# Redesigning a nanobody against a DUF503 protein

The target is a DUF503 domain-containing protein from Chloroflexota.

Target sequence: MIVSVCKLFLILPSRSLKDKRRIVRSLTEKAASRFRISVSEVDSNDVPAAAVIGMSSVSSESRHANSIIDRAIEFIQAERPDIEMMDVERETLTGF

Starting nanobody, numbered sequentially along its chain: QVQLVESGGGLVQPGGSLRLSCAASGFTLSRNHMSWVRQAPGEGFEWVSSINRNGNTHDGDSAKGRFTTSRDDAKNTLYLQMSNLQPEDTGVYYCATLIRDPDGEPSISWGQGTQVTVSS

This is the structural model for those sequences.
Amino acid sequence: MIVSVCKLFLILPSRSLKDKRRIVRSLTEKAASRFRISVSEVDSNDVPAAAVIGMSSVSSESRHANSIIDRAIEFIQAERPDIEMMDVERETLTGF
Amino acid sequence: QVQLVESGGGLVQPGGSLRLSCAASGFTLSRNHMSWVRQAPGEGFEWVSSINRNGNTHDGDSAKGRFTTSRDDAKNTLYLQMSNLQPEDTGVYYCATLIRDPDGEPSISWGQGTQVTVSS
Repeated sequence: MIVSVCKLFLILPSRSLKDKRRIVRSLTEKAASRFRISVSEVDSNDVPAAAVIGMSSVSSESRHANSIIDRAIEFIQAERPDIEMMDVERETLTGF
Repeated sequence: QVQLVESGGGLVQPGGSLRLSCAASGFTLSRNHMSWVRQAPGEGFEWVSSINRNGNTHDGDSAKGRFTTSRDDAKNTLYLQMSNLQPEDTGVYYCATLIRDPDGEPSISWGQGTQVTVSS
């Protein structure tokens, strides 16, 4: 069993924690629905302009699991071009 | 020990130009994704432009065709060349990056900002 995981480090166009929550919820729900993967805010903080989104994909093949995560990242960038993606941390987990 | 210092802001007339600088210390600027963001009073942060580790730039809608992000690796300094400035470009401009502390924990680092005011 292969699990592809990532963290996306984002700067958001938000003024408040309520505004951040709305933006993050919209992104995570759309990505999870589109790609049938687990997507959630992780490493929560009280900074309105900054969020971390975690994603995971499960497959029998590394290329497939990683490809789904790649497409999810591209979808997020296309869906919200006003969000800055500062960094992407990735890992492929094997041996399950 | 990581520090970012923005400078070069000021008062300009509509249609004018400015070049902002972001001097980095405590890390190598060219090994990090660097971003310019701005904030007008009472508004959220707005992403302006960024440059990745490979030197490729990406511009937000507000910057397209008017602003150019660049860096000088020898001076460890990021630049934002702004042209055709308009009143809606008024705000505090920050440079930002993701920095890892010695424990490996990532955080977003930014400076105090530099004020840009576009007014006739």

Nothing here was measured: every structure and every effect on binding is a model's prediction.

## Mutant 1

Can you tell me whether p.Ser50Val/p.Leu98Phe improves or worsens binding? It is predicted to worsen it greatly. In the starting nanobody, CDR2's Ser50 hydrogen-bonds to target Glu84, and CDR3's Leu98 rests against target Phe9. The mutant cannot be placed reliably on the target. Valine has no hydroxyl to offer Glu84, a plausible cause, though two simultaneous swaps leave the blame uncertain.

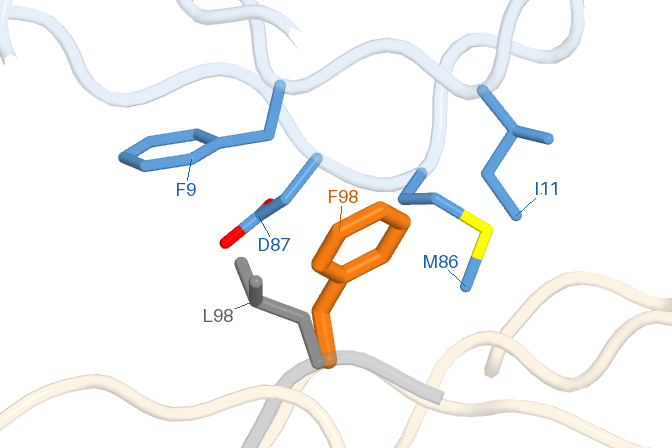
p.Leu98Phe overlaid on the earlier pose near target Phe9 and Met86, with the old side chain gray, the new one orange and target residues blue. Throughout, dashed lines are the polar contacts of just the one model drawn; only those that persist from model to model count as bonds in the text.

## Mutant 2

Would p.Ala96Tyr/p.Leu98Met hurt how the nanobody sticks? Yes, it is predicted to hurt badly. Ala96 in CDR3 only grazes target Ile11 and Met86, and no dependable binding arrangement emerges after the swaps. Tyrosine may be too big there, or flexible methionine may replace leucine poorly against target Phe9.

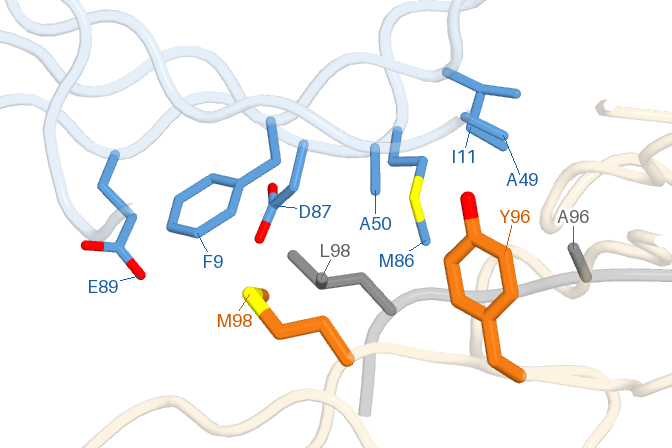
p.Ala96Tyr/p.Leu98Met with target Phe9, Ile11 and Met86.

## Mutant 3

Is binding enhanced by p.Ser35Glu/p.Ser50Met? No, it is sharply diminished in the model, which finds no convincing complex. Ser35 in CDR1 lies against target Glu84 and Met86 and, like Ser50, hydrogen-bonds to Glu84. Both hydroxyls disappear, and the incoming glutamate probably repels the target's carboxylate.

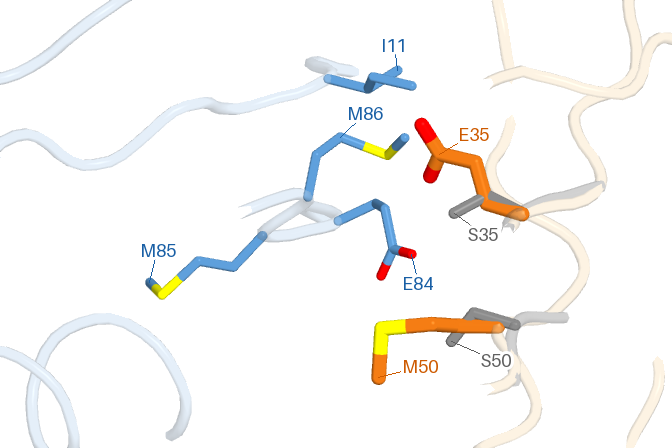
p.Ser35Glu/p.Ser50Met overlaid on the earlier pose, with target Glu84 and Met86.

## Mutant 4

What is the verdict on p.Ser50Tyr/p.Pro106His? Strongly detrimental, by prediction. The nanobody's position becomes uncertain. Tyrosine has a hydroxyl, but holds it much farther out than serine does, perhaps overshooting target Glu84. In CDR3, histidine also displaces a proline that leaned on target Phe9.

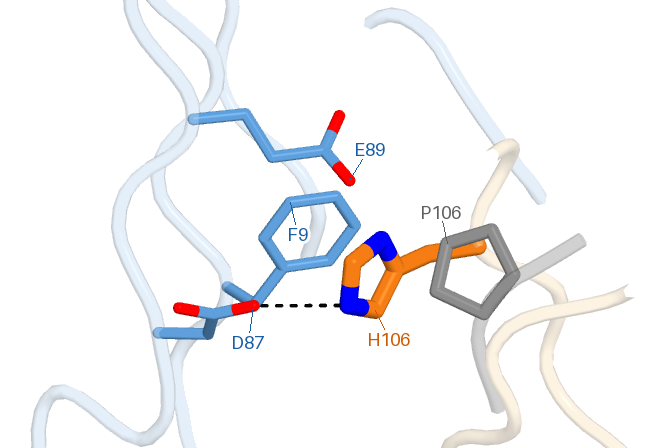
p.Pro106His with target Phe9, Asp87 and Glu89.

## Mutant 5

Relative to the working design, still the starting sequence, is p.Ser35Pro/p.Thr97Ile a tighter or looser binder? Looser, the model says, and it offers no trustworthy pose. Proline cannot donate Ser35's hydrogen bond to target Glu84 and may distort the nanobody's strand. Thr97 in CDR3 only brushed target Met86, so its part is unclear.

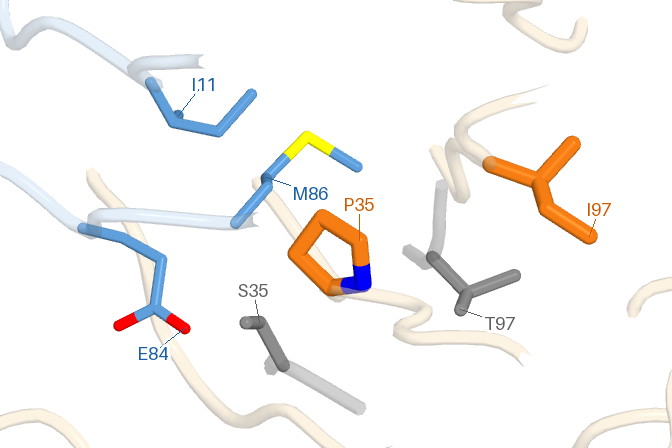
p.Ser35Pro/p.Thr97Ile with target Ile11, Glu84 and Met86.

## Mutant 6

With p.His33Asp/p.Ser50Phe/p.Arg100Gln, is binding tightened or loosened? Much loosened, by the look of the prediction. His33 in CDR1 hydrogen-bonds to target Glu84 and touches Met86, while Arg100 in CDR3 forms a salt bridge with target Glu89. The mutant has no settled placement. Removing two donors to Glu84 while adding a negative charge nearby seems a likely reason.

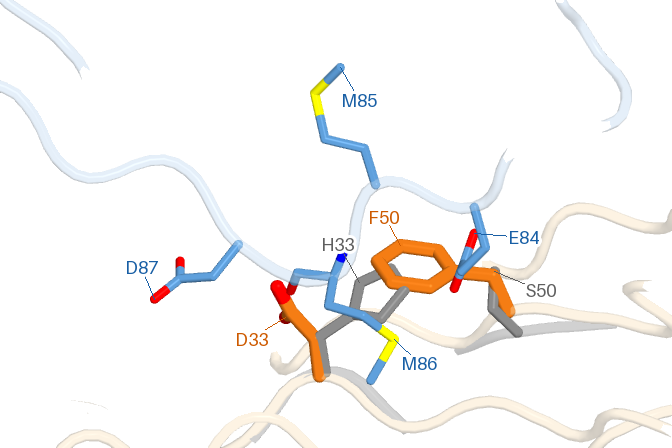
p.His33Asp/p.Ser50Phe overlaid on the earlier pose, with target Glu84, Met86 and Asp87.

## Mutant 7

Does p.His33Lys/p.His58Arg/p.Arg100Tyr improve or worsen binding? It is predicted to improve it. Lys33 turns histidine's hydrogen bond with target Glu84 into a salt bridge and also hydrogen-bonds to the backbone of target Met85. In CDR2, where His58 had no lasting contact, Arg58 forms a second salt bridge to Glu84. Tyr100 trades arginine's bridge with target Glu89 for a hydrogen bond to target Asp87.

Elsewhere, the nanobody's Glu105 pairs with target Lys7, and its Ile108 settles against target Met86. Long, positive side chains around Glu84 plausibly drive the gain, though no swap is isolated. All three enter the working design.

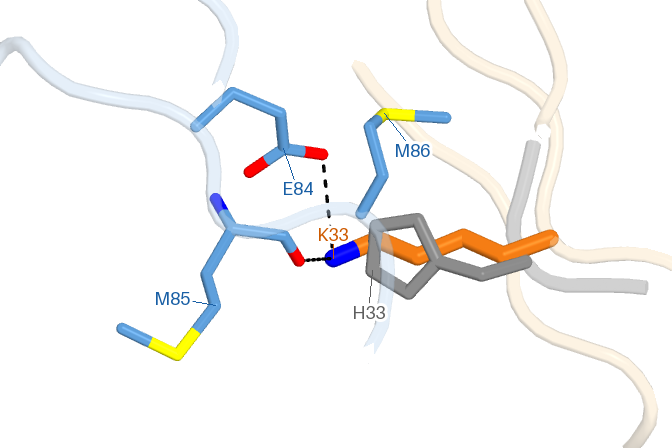
p.His33Lys with target Glu84, Met85 and Met86.

## Mutant 8

Would p.Asn54Asp/p.Pro106Gly hurt binding? No, it should actually help, according to the model. Position 54 in CDR2 has no steady target contact either way. Gly106 only skims target Phe9, where proline sat against it, but Tyr100 gains a hydrogen bond to target Glu89. Perhaps a more flexible CDR3 lets the tyrosine settle better. Both swaps are carried forward.

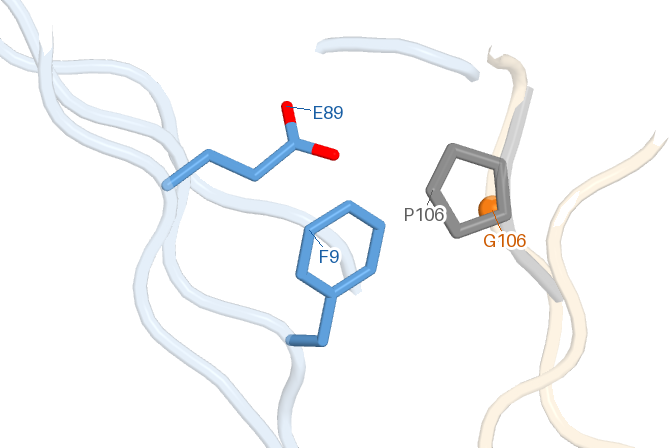
p.Pro106Gly with target Phe9 and Glu89.

## Mutant 9

Is binding enhanced by p.Leu98Tyr/p.Tyr100His? No, predicted binding is diminished. Tyr98 touches target Phe9 and Asp87, just as leucine does. His100 keeps the hydrogen bond to target Glu89 but loses tyrosine's packing there and its bond to Asp87, and the nanobody's Glu105 parts from target Lys7. Histidine may be too short to serve both acids.

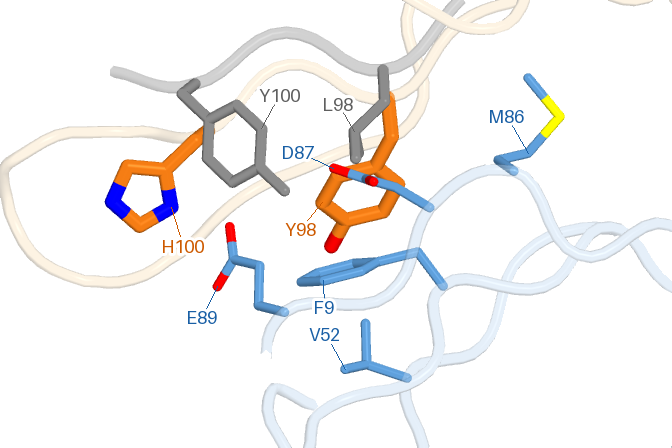
p.Leu98Tyr/p.Tyr100His with target Phe9, Asp87 and Glu89.

## Mutant 10

And the verdict on p.Leu98Glu/p.Glu105Asp? Severely detrimental in the prediction, with no credible docking. Glu98 would put a negative charge against target Phe9 and Asp87, an unpromising replacement for hydrophobic packing. Glu105 in CDR3 bridges to target Lys7 but lies near the like-charged target Asp43; aspartate keeps that charge with less reach.

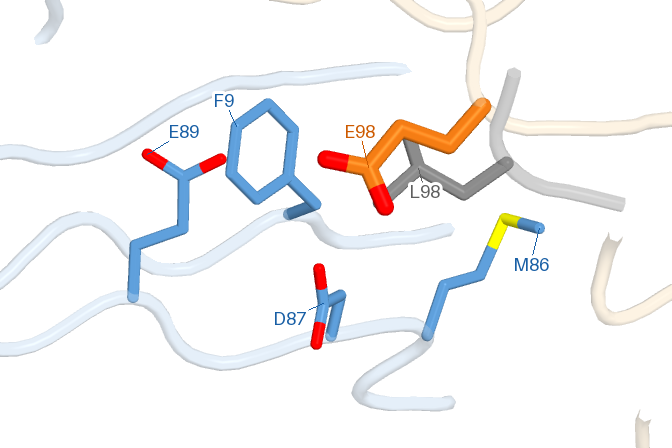
p.Leu98Glu with target Phe9, Met86 and Asp87.

## Mutant 11

Is p.Ser50Lys/p.Gly106Asn a tighter or looser binder than the working design? Far looser, as modelled. Locally, both swaps look attractive: Lys50 replaces serine's hydrogen bond with a salt bridge to target Glu84, and Asn106 meets target Phe9 and hydrogen-bonds to Glu89. The nanobody's Glu105 also comes against target Asp43.

But look at Lys33. It lets go of target Glu84, Met85 and Met86 and pairs with Asp87 instead. The new lysine seems to crowd it out, so one added salt bridge may cost several established contacts.

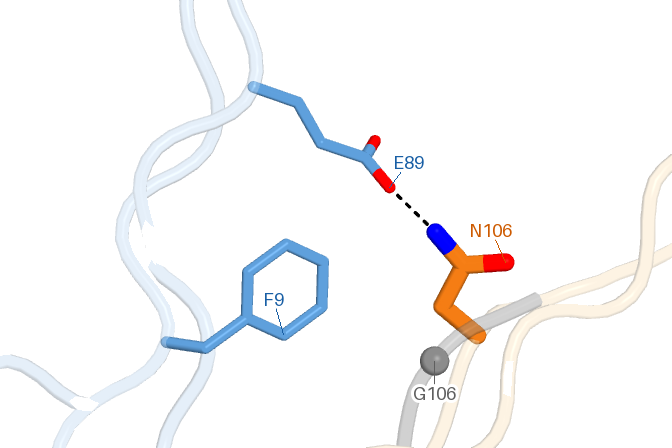
p.Gly106Asn with target Phe9 and Glu89.

## Mutant 12

With p.Ser35Thr/p.Ile108Arg, is binding tightened or loosened? Greatly loosened, it appears from the model, which cannot seat the mutant with confidence. Ser35 and CDR3's Ile108 both lie against target Met86. Threonine adds a branch and arginine a long, charged chain, either of which could disturb the fit around that nonpolar side chain.

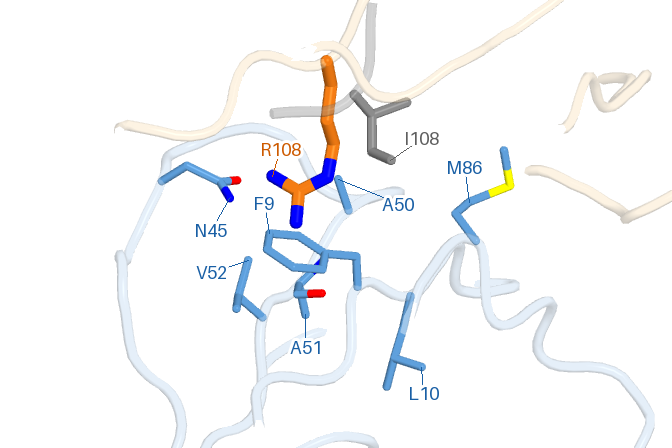
p.Ile108Arg overlaid on the earlier pose, with target Phe9, Ala50 and Met86.

## Mutant 13

Can you tell me whether p.Ser50Asn/p.Ala96His/p.Gly104Tyr improves or worsens binding? It worsens predicted binding considerably, leaving the pose unresolved. Asparagine can donate a hydrogen bond, but may not fit where serine meets target Glu84. Rings also replace two tiny CDR3 residues: Ala96, grazing target Ile11 and Met86, and Gly104, grazing target Glu89. Light contact need not mean spare room.

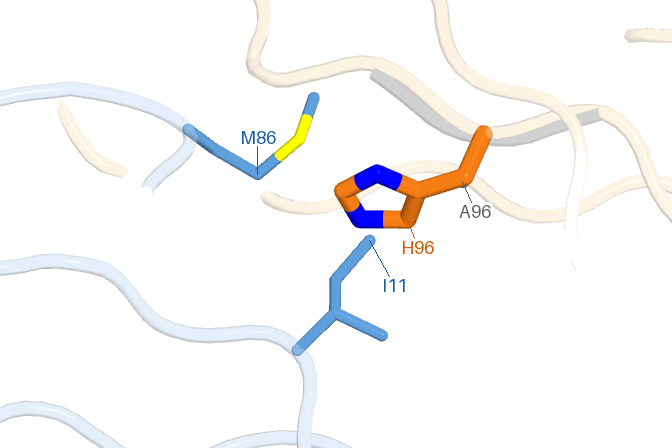
p.Ala96His overlaid on the earlier pose, with target Ile11 and Met86.

## Mutant 14

Would p.Ser50Ile/p.Arg58Pro/p.Gly106Asp hurt binding? Yes, heavily, the model predicts, and it finds no clear way to dock the mutant. Neither isoleucine nor proline can replace the hydrogen bond and salt bridge that Ser50 and Arg58 make to target Glu84, probably the main loss. Asp106 also brings charge to a spot beside the ring of target Phe9.

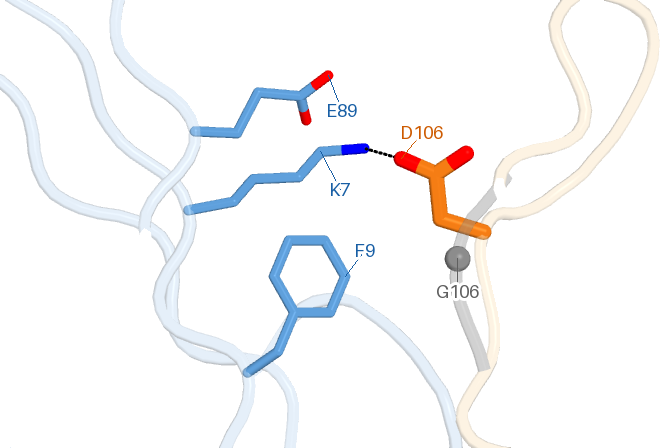
p.Gly106Asp with target Lys7, Phe9 and Glu89.

## Mutant 15

Is binding enhanced by p.Leu98Phe/p.Glu105Lys? Yes, the model has it enhanced. Phe98 keeps leucine's contacts with target Phe9 and Asp87 and adds Met86, suggesting that its broad ring covers this patch better. Lys105 makes no steady target contact: the bridge to target Lys7 goes, but so does the like-charge encounter with target Asp43. Either swap could contribute, and both join the working design.

Remember that Phe98 also appeared in the first mutant. The backgrounds differ, but suspicion there now falls more on Val50.

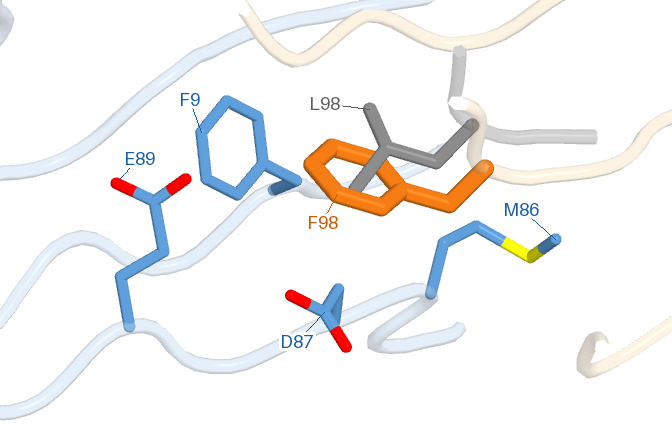
p.Leu98Phe with target Phe9, Met86 and Asp87.

## Mutant 16

What is the verdict on p.Phe98Val/p.Gly106Pro? Highly detrimental, as computed. Val98 still touches target Met86 and Asp87 but no longer reaches Phe9. Pro106 does meet Phe9, yet the nanobody's Ile108 leaves Met86, and its framework Phe45 loses a backbone-to-backbone hydrogen bond with target Ser14. A smaller side chain and a stiffer loop may together shift the whole fit.

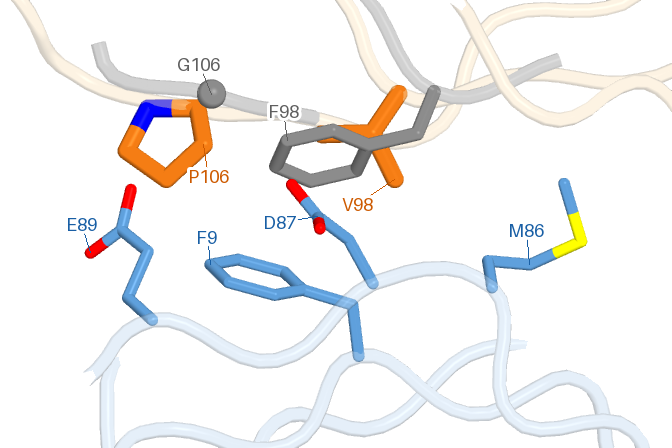
p.Phe98Val/p.Gly106Pro with target Phe9, Met86 and Asp87.

## Mutant 17

Compared with the working design, is p.Arg31Ser/p.Arg53Lys tighter or looser? Neither; predicted affinity is about the same. Position 31 in CDR1 has no lasting target contact before or after. Arg53 in CDR2, initially salt-bridged to target Asp87, now only brushes it, so little seems lost when lysine makes no steady contact. The swaps are not kept.

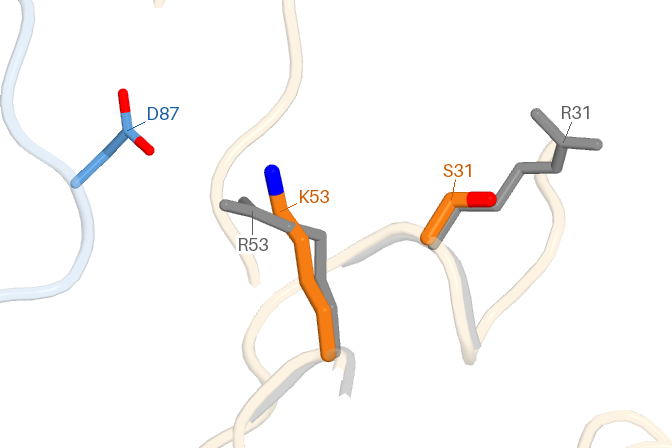
p.Arg31Ser/p.Arg53Lys with target Asp87.

## Mutant 18

With p.Leu29Phe/p.Asn52Ser, is binding tightened or loosened? Loosened, by the look of the model. Neither position 29 in CDR1 nor 52 in CDR2 holds a steady target contact, before or after, so the contacts do not explain this result. An effect on loop shape is possible.

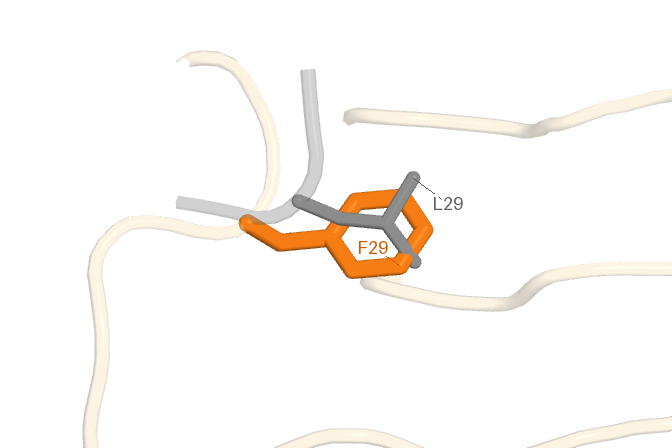
p.Leu29Phe, with no target residue close enough to draw.

## The best design and what the target wants

The best design is mutant 15, carrying p.His33Lys/p.Asn54Asp/p.His58Arg/p.Leu98Phe/p.Arg100Tyr/p.Glu105Lys/p.Pro106Gly. It is predicted to bind far better than the starting nanobody, with moderate confidence in the modelled interface.

Final sequence: QVQLVESGGGLVQPGGSLRLSCAASGFTLSRNKMSWVRQAPGEGFEWVSSINRDGNTRDGDSAKGRFTTSRDDAKNTLYLQMSNLQPEDTGVYYCATFIYDPDGKGSISWGQGTQVTVSS

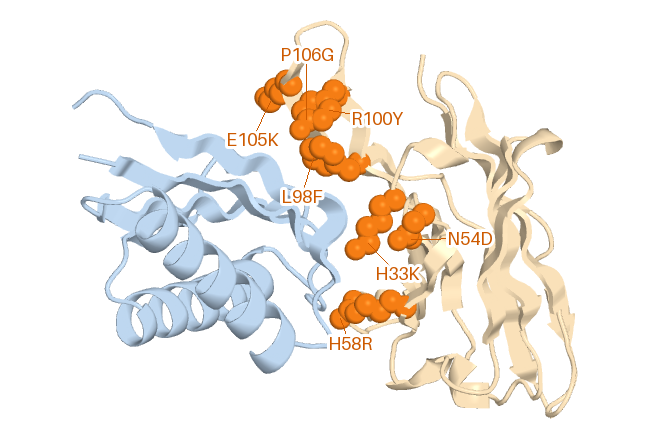
The final complex, with the target pale blue, the binder pale orange and side chains that differ from the start as orange spheres.

Around target Glu84, the predictions favor long, positive side chains at nanobody positions 33 and 58, with a small hydrogen-bond donor at 50 and Trp47 packed alongside. Every mutant that replaced Ser50 fared far worse, although each carried other swaps too.

Over target Phe9 and Met86, they favor hydrophobic cover from Phe98 and Ile108, with small residues at 35 and 96 and glycine at 106. Tyr100 offers target Glu89 both packing and a hydrogen bond. The framework completes the interface: Val37, Phe45 and Trp110 cover target Ile11 and Ala49, and Phe45's backbone bonds to target Ser14.

The predictions argue against acidic residues facing target Glu84 or Asp87, bulk at nanobody positions 35, 50 and 96, a small or charged side chain at 98, and charge at 108. They also warn against adding a salt bridge at the expense of the contacts around it.